# Designing an antibody Fv against Immunity protein 74

The target is Immunity protein 74 from Bacillota: MKITGGSNYIKFDLENGYVLKANGEMLVGNKFAVYRDSMKFWEAPHQNEEITEAQIIDIIEKVKRNTSNGTVQILFD

The starting Fv, numbered sequentially along each chain: VH: EVQLLESGGGLVQPGGSLRLSCAASGFTLSSYRMAWVRQAPGKGLEWVSLLFTYIREPYYADSVKGRFTISRDNSKNTLFLQMNRLRVEDTAVYFCVRRTLDGSGYFDLWGRGTLVTVSS VL: DIQMTQSPSTLSASVGDRVTMTCRASQTIYNQLAWYQQKPGKAPKLLIYQVSNLQSGIPSRFSGSGSGTEFTLTISSLQPDDVATYYCQQSSYVTTFGLGTKVEIK

Co-folded model of the target and the binder:
Amino acid sequence: MKITGGSNYIKFDLENGYVLKANGEMLVGNKFAVYRDSMKFWEAPHQNEEITEAQIIDIIEKVKRNTSNGTVQILFD
Amino acid sequence: EVQLLESGGGLVQPGGSLRLSCAASGFTLSSYRMAWVRQAPGKGLEWVSLLFTYIREPYYADSVKGRFTISRDNSKNTLFLQMNRLRVEDTAVYFCVRRTLDGSGYFDLWGRGTLVTVSS
Amino acid sequence: DIQMTQSPSTLSASVGDRVTMTCRASQTIYNQLAWYQQKPGKAPKLLIYQVSNLQSGIPSRFSGSGSGTEFTLTISSLQPDDVATYYCQQSSYVTTFGLGTKVEIK
């Protein structure tokens, strides 16, 4: 899973044709808060599919397992 | 019917403490990111503190960090601001505010405010 | 911190005038800007969110525009009920507000 983003959004690229763009905010201390209530629809070509709670949980667990030396800690809210 | 109601303001000497309460009605407080915003007399708006839903660490403006504590009691549907070591510059109307759910970070519900006066 | 600069500090106009006020951010805030109206002795009220979206119940004479670092609130035809102080707010990083623009009627 590839993670990219800007100062007010983040993208979770599952590397299977599905990309989720979510809203968020940068916090002090090298943290980024992802707004869970913005995790709703996949990007094109899957934009008509709504992400399920199970898929949201899977993304969160993949982020937690990725405890690499990343520069930004990703938190979900 | 949806409203926020602050209480606990008053007159206090410098170095004193106050606890503000914010009762929420018509919605579940724990489902929203909540904040305190203050306004000194004749001045603009200043964000004070932010409480997330799942993220446990609260956030504070530098001017209050280490002196103020935001918290909530979900069983009472109530938000709190504990203010310690109060200074004259903390004199303001304190608003309890609710952030929008759409992930925008804006305040769509405001209480009417409670006045805190810090004066010797 | 992202500083928000509002201008003018005070704006006097006649009923029916088109009035415009600006909000400038010290760095890009993308589209993460809101406008609030505050009348004396009252809490602020959300007018516009995400630059240009009108909050439910707000009259259509209010509009917002801009991007990046420069944003504008416009009242197409000023009404007596619009006498208030207007604040901009960024939500891109550690929320901050402008100092406000006070709108008066001549």

All structures and binding changes here are computed predictions, not laboratory measurements.

## CDR-H2 and the target's strands

What is the predicted consequence of VH T53Y/VL Y93N, given that Thr53 hydrogen-bonds to target Asp77 and Tyr93 rests against target Met26?

Probably weaker engagement, with no reliable placement of the Fv. Tyrosine may fit poorly at VH 53, or asparagine may offer too little hydrophobic surface at VL 93.

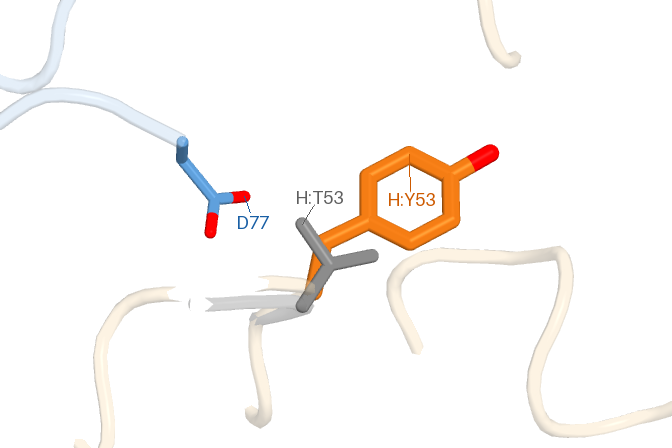
VH T53Y near target Asp77, with the old side chain gray, the new one orange and target residues blue. These views use one predicted model apiece and draw its polar contacts as dashes; the text counts only contacts that most of the models share.

VH Phe52 lies against target Glu25, Leu27 and Asp77, while VH Tyr54 contacts target Arg36 and Asp77. Does F52L/Y54F make a weaker binder?

Yes, it is predicted to be weaker, and its pose is uncertain. Both substitutions are conservative, so the lost ring at 52 or hydroxyl at 54 may matter.

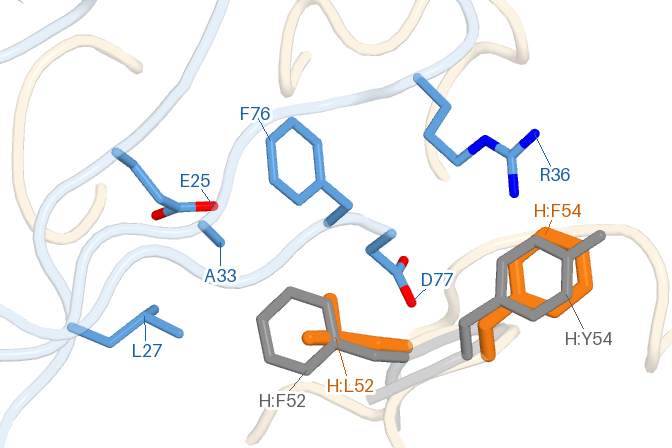
VH F52L/Y54F near target Glu25, Leu27, Arg36 and Asp77.

Does VH F52E/L101Y hurt binding, when it replaces that same phenylalanine and a leucine grazing target Asp37?

Yes, it hurts predicted binding and leaves no dependable pose. A carboxylate between target Glu25 and Asp77 would probably be repelled, though Tyr101 may also contribute.

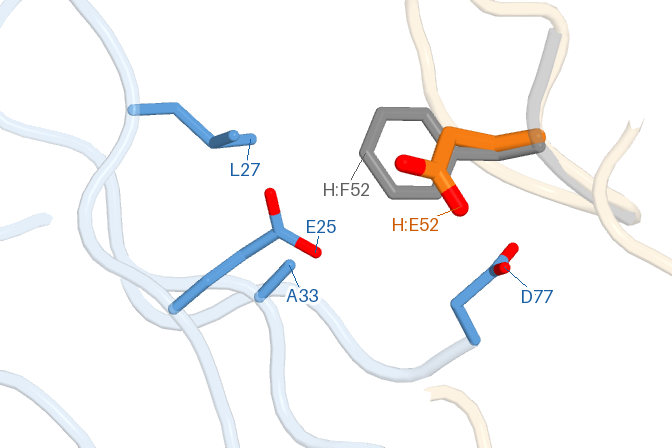
VH F52E, overlaid on the earlier pose, near target Glu25, Leu27 and Asp77.

VH Thr53 hydrogen-bonds to target Asp77 through backbone and side chain, and VH Gly103 skims target Tyr35 and Asp37. Does T53K/G103I strengthen binding?

Yes, it strengthens predicted binding and becomes the running best. Lys53 keeps the backbone bond and forms a salt bridge with target Asp37, which VH Arg33 gives up. Ile103 makes only light contact, VH Asp102 settles against target Asp37 and Ser38, and VL Tyr30 and Tyr93 lose their packing. A positive charge plausibly suits this acidic patch, although the two substitutions cannot be separated.

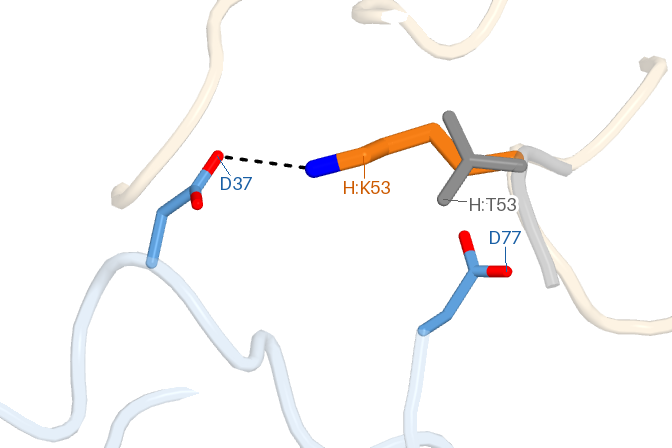
VH T53K near target Asp37 and Asp77.

## The VL loops and the VH contacts

On this new running best, what would VL Q32N/S92L do to engagement, given that Gln32 leans on target Asn8 and Ser92 brushes target Ser7?

Engagement is probably stronger, and both substitutions are carried forward. Asn32 hydrogen-bonds to target Ser7 and Asn8, and Leu92 packs against target Ser7 and Met26. VL Tyr30 and Tyr93 regain contact, while VH Glu57 loses its salt bridge to target Lys31. The shorter amide seems to fit the polar loop, and leucine the neighboring methionine.

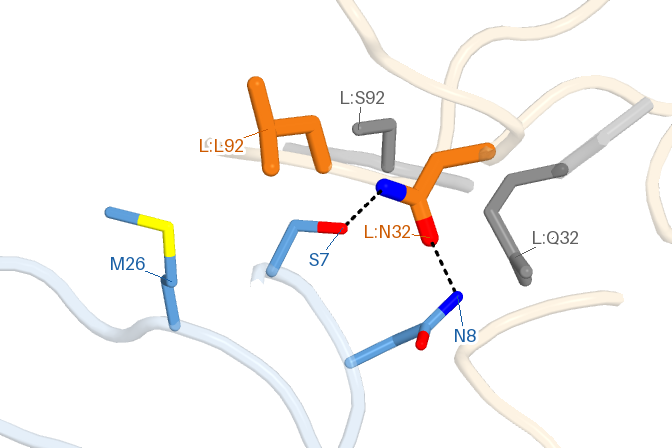
VL Q32N/S92L near target Ser7, Asn8 and Met26.

VH Arg33 lies on target Tyr35 and holds target Asp77 by a salt bridge and a hydrogen bond. VH Asp102 contacts target Asn23, Asp37, Ser38 and Lys40. Does R33V/D102E make a weaker binder?

Yes, the prediction is weaker. Glu102 keeps most of the old contacts, including a salt bridge to Lys40, but Val33 hardly reaches Asp77. Losing the arginine is the likelier cause.

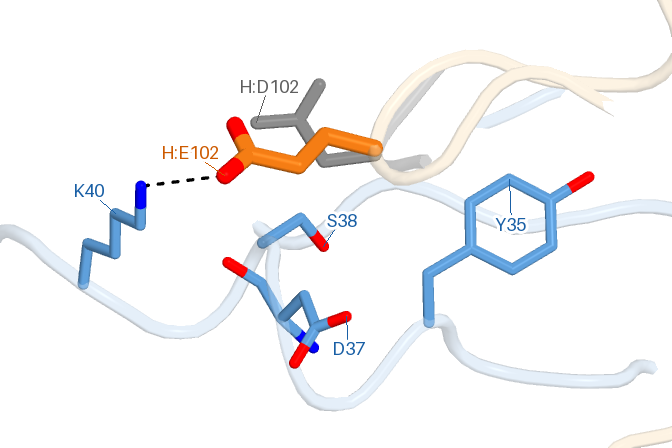
VH D102E near target Tyr35, Asp37, Ser38 and Lys40.

Does VH K53H/VL N31S hurt binding, where Lys53 pairs with target Asp37 and Asn31 hydrogen-bonds to target Asn8?

Yes, predicted binding suffers badly. His53 keeps the backbone bond to target Asp77 but loses the salt bridge, and Ser31 has no lasting contact. Both side chains are shorter and histidine is mostly uncharged, so either loss could be responsible.

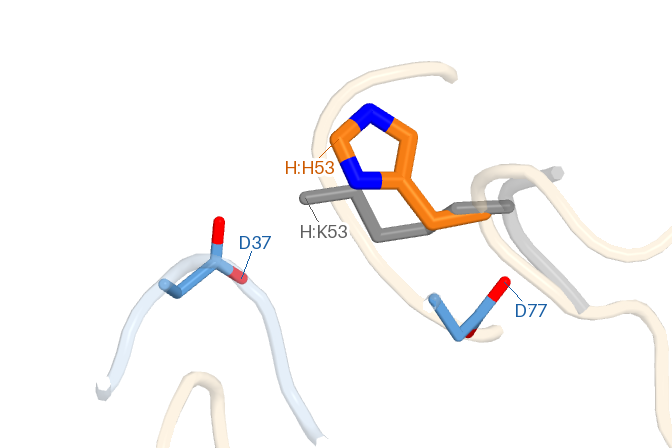
VH K53H near target Asp37 and Asp77.

VH Tyr59 covers target Leu27 and Val28, and VH Ser104 lightly touches target Asn8, Gly24 and Tyr35. Does Y59K/S104H strengthen binding?

No, predicted binding is far weaker, and the complex cannot be modelled with confidence. Lysine is probably a poor cover for hydrophobic residues, and histidine may crowd position 104.

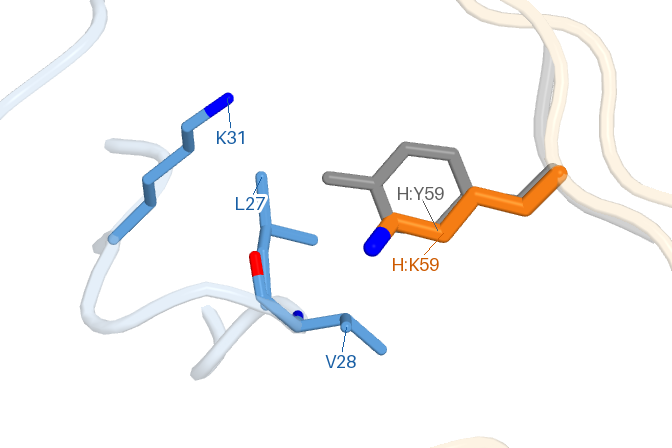
VH Y59K, overlaid on the earlier pose, near target Leu27, Val28 and Lys31.

What should VH R33H/K53L do to engagement, given that Arg33 pairs with target Asp77 and Lys53 with target Asp37?

Engagement is probably much weaker, and no trustworthy pose emerges. Removing two positive charges likely leaves both aspartates short of partners.

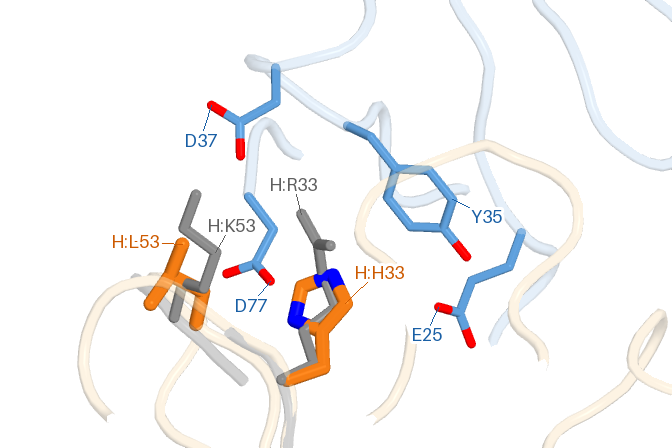
VH R33H/K53L, overlaid on the earlier pose, near target Tyr35, Asp37 and Asp77.

VH Asp102 sits by target Asp37 and Ser38 and pairs with target Lys40, while VL Asn31 bonds to target Asn8. Does VH D102Y/VL N31H make a weaker binder?

Yes, it is modelled as weaker. Tyr102 makes backbone hydrogen bonds to target Asn23 and Asp37 but loses Ser38 and Lys40. His31 finds no steady partner, and VL Leu92 leaves target Met26. This is the second loss of the Asn8 bond in a weaker design, which suggests that it matters.

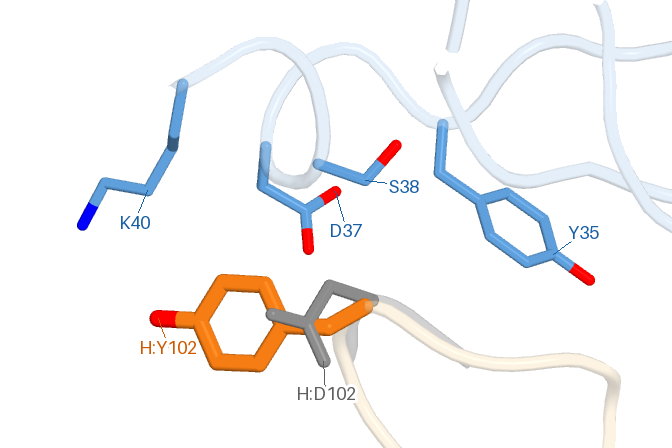
VH D102Y near target Asp37, Ser38 and Lys40.

Does VH R33W/VL N31R hurt binding, replacing the arginine on target Tyr35 and Asp77 and the asparagine on target Asn8?

Yes, predicted binding falls sharply, and the Fv has no clear placement. Tryptophan cannot form a salt bridge, and either large side chain may fit poorly.

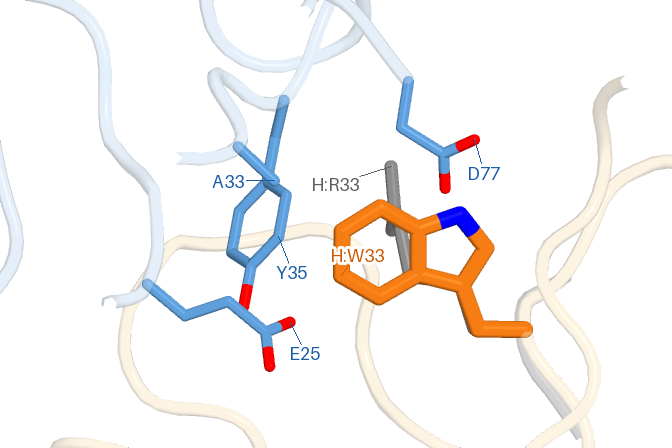
VH R33W, overlaid on the earlier pose, near target Tyr35 and Asp77.

## CDR-H3 and CDR-L3

VH Ser104 grazes target Asn8, Gly24 and Tyr35, and VL Tyr93 now rests on target Leu27 and Val28. Does VH S104G/VL Y93L strengthen binding?

Yes, it strengthens predicted binding and becomes the running best. The Gly104 backbone hydrogen-bonds to Tyr35, and Leu93 spans target Met26, Leu27 and Val28. Glycine may let the loop approach more closely, while leucine suits the hydrophobic stretch. Neither is tested alone.

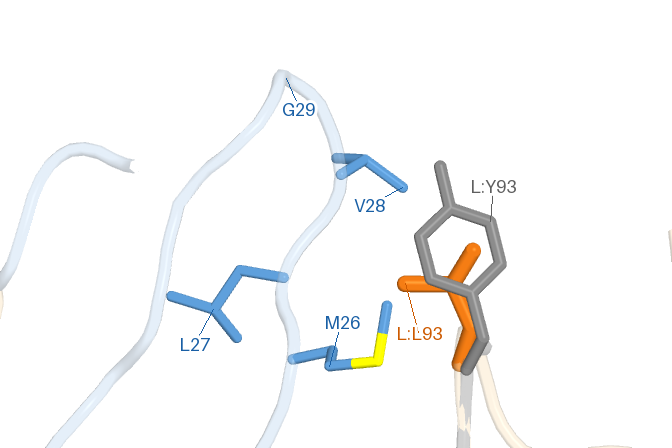
VL Y93L near target Met26, Leu27 and Val28.

What is expected of VL L54R/S91K, when neither Leu54 nor Ser91 steadily touches the target?

Probably no change in engagement, so the running best stays. Arg54 makes no lasting contact, and Lys91 only skims target Gly24, Glu25 and Tyr35. Several VH contacts shift, with gains and losses perhaps cancelling. Positive charge that forms no salt bridge seems to add little.

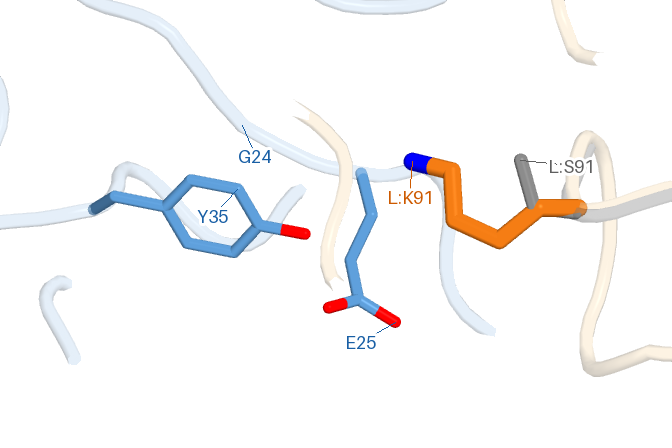
VL S91K near target Gly24, Glu25 and Tyr35.

VH Arg99 forms a salt bridge with target Glu25 and a hydrogen bond with target Tyr35, which VH Gly105 brushes. Does R99E/G105P make a weaker binder?

Yes, it is predicted to be far weaker, with no credible pose. Reversing the charge probably sets glutamate against glutamate, and proline may also distort the loop.

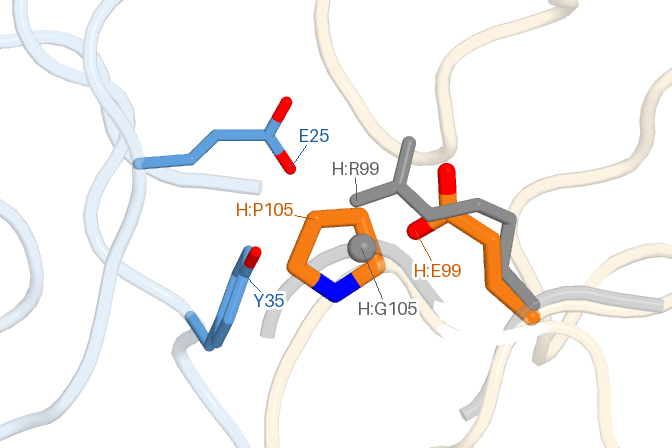
VH R99E/G105P, overlaid on the earlier pose, near target Glu25 and Tyr35.

## Around target Asp37 and Val28

Does VH S31G/L101V hurt binding, given that Ser31 and Leu101 both graze target Asp37?

No, predicted binding is essentially unchanged, and the pair is not kept. Gly31 still grazes Asp37 and Val101 packs against it, but a nonpolar contact with a carboxylate is probably worth little.

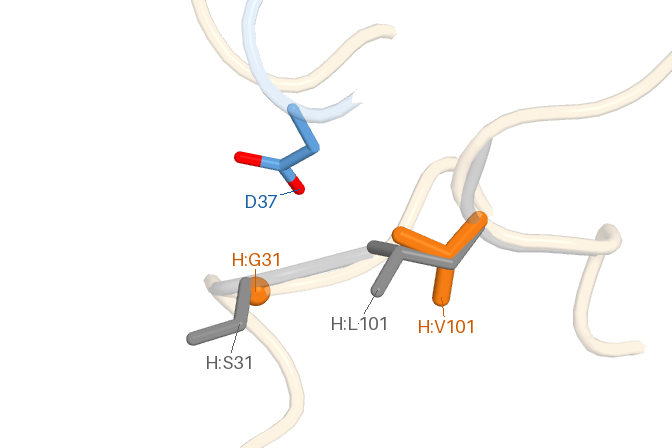
VH S31G/L101V near target Asp37.

VH Asp102 now rests on target Asp37 and Ser38, with a backbone bond to target Asn23, and VL Gln50 brushes target Asn8. Does VH D102S/VL Q50N strengthen binding?

No, predicted binding stays about the same, and the running best stands. Both new residues keep those contacts, suggesting that 102 needs no charge here. VH Gly104 loses its bond to target Tyr35 and VL Leu93 leaves target Val28, at no evident cost.

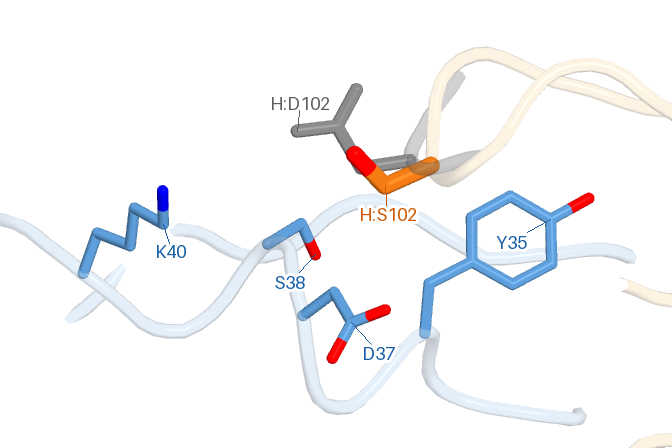
VH D102S near target Asp37, Ser38 and Lys40.

How should VH S31I/VL V94T affect engagement, where Ser31 skims target Asp37 and Val94 skims target Val28?

Engagement is probably unchanged, and neither substitution is retained. Ile31 loses contact, while Thr94 stays lightly on Val28. VH Asp102 shifts from target Asp37 and Ser38 to Tyr35, and VH Gly104 again loses its bond. Both substituted positions appear peripheral.

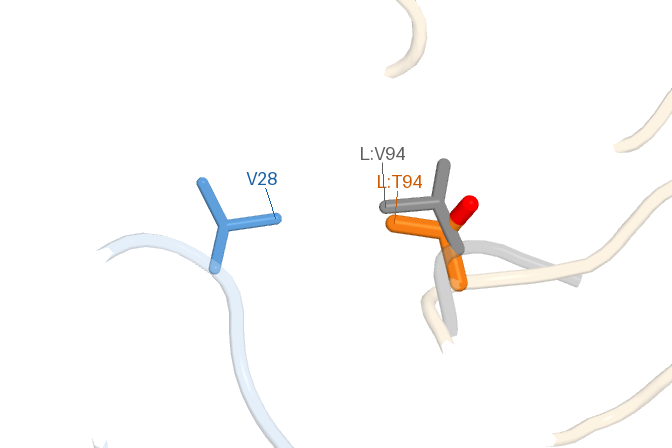
VL V94T near target Val28.

## What the target wants

The best design overall carries VH T53K/G103I/S104G and VL Q32N/S92L/Y93L. It has a confidently modelled interface and is predicted to bind far better than the start.

Its sequence is: VH: EVQLLESGGGLVQPGGSLRLSCAASGFTLSSYRMAWVRQAPGKGLEWVSLLFKYIREPYYADSVKGRFTISRDNSKNTLFLQMNRLRVEDTAVYFCVRRTLDIGGYFDLWGRGTLVTVSS VL: DIQMTQSPSTLSASVGDRVTMTCRASQTIYNNLAWYQQKPGKAPKLLIYQVSNLQSGIPSRFSGSGSGTEFTLTISSLQPDDVATYYCQQSLLVTTFGLGTKVEIK

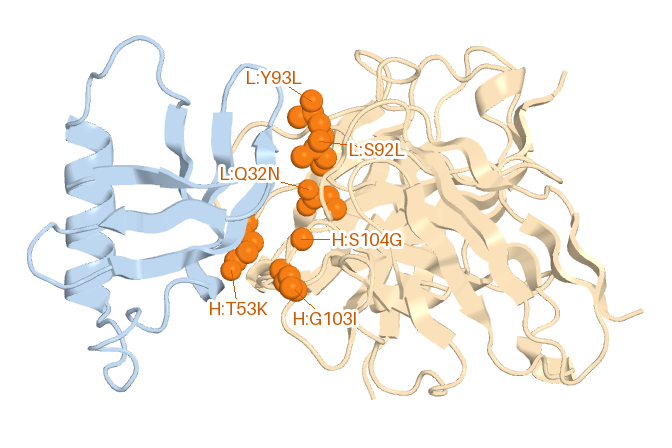
The final complex, with the target pale blue, the binder pale orange and the changed side chains as orange spheres.

Substitutions come in pairs throughout, so single-position preferences are inferences. The predictions favor long, positive side chains facing the target's acids: VH Arg33 at Asp77, VH Lys53 at Asp37 and VH Arg99 at Glu25. The backbone of VH 53 to 55 also holds target Asp77.

Target Met26, Leu27 and Val28 favor hydrophobic cover from VH Phe52 and Tyr59 and VL Leu92 and Leu93. The target's Ser7 and Asn8 favor short amides at VL 31 and 32, and glycine suits VH 104 beside target Tyr35. VH 31 and 101 and VL 50, 54, 91 and 94 tolerate some change, as does VH 102 with serine.

The predictions argue against removing the three positive charges, placing acids near target Glu25 or Asp77, putting polar side chains over the hydrophobic stretch, or adding bulk at VH 104.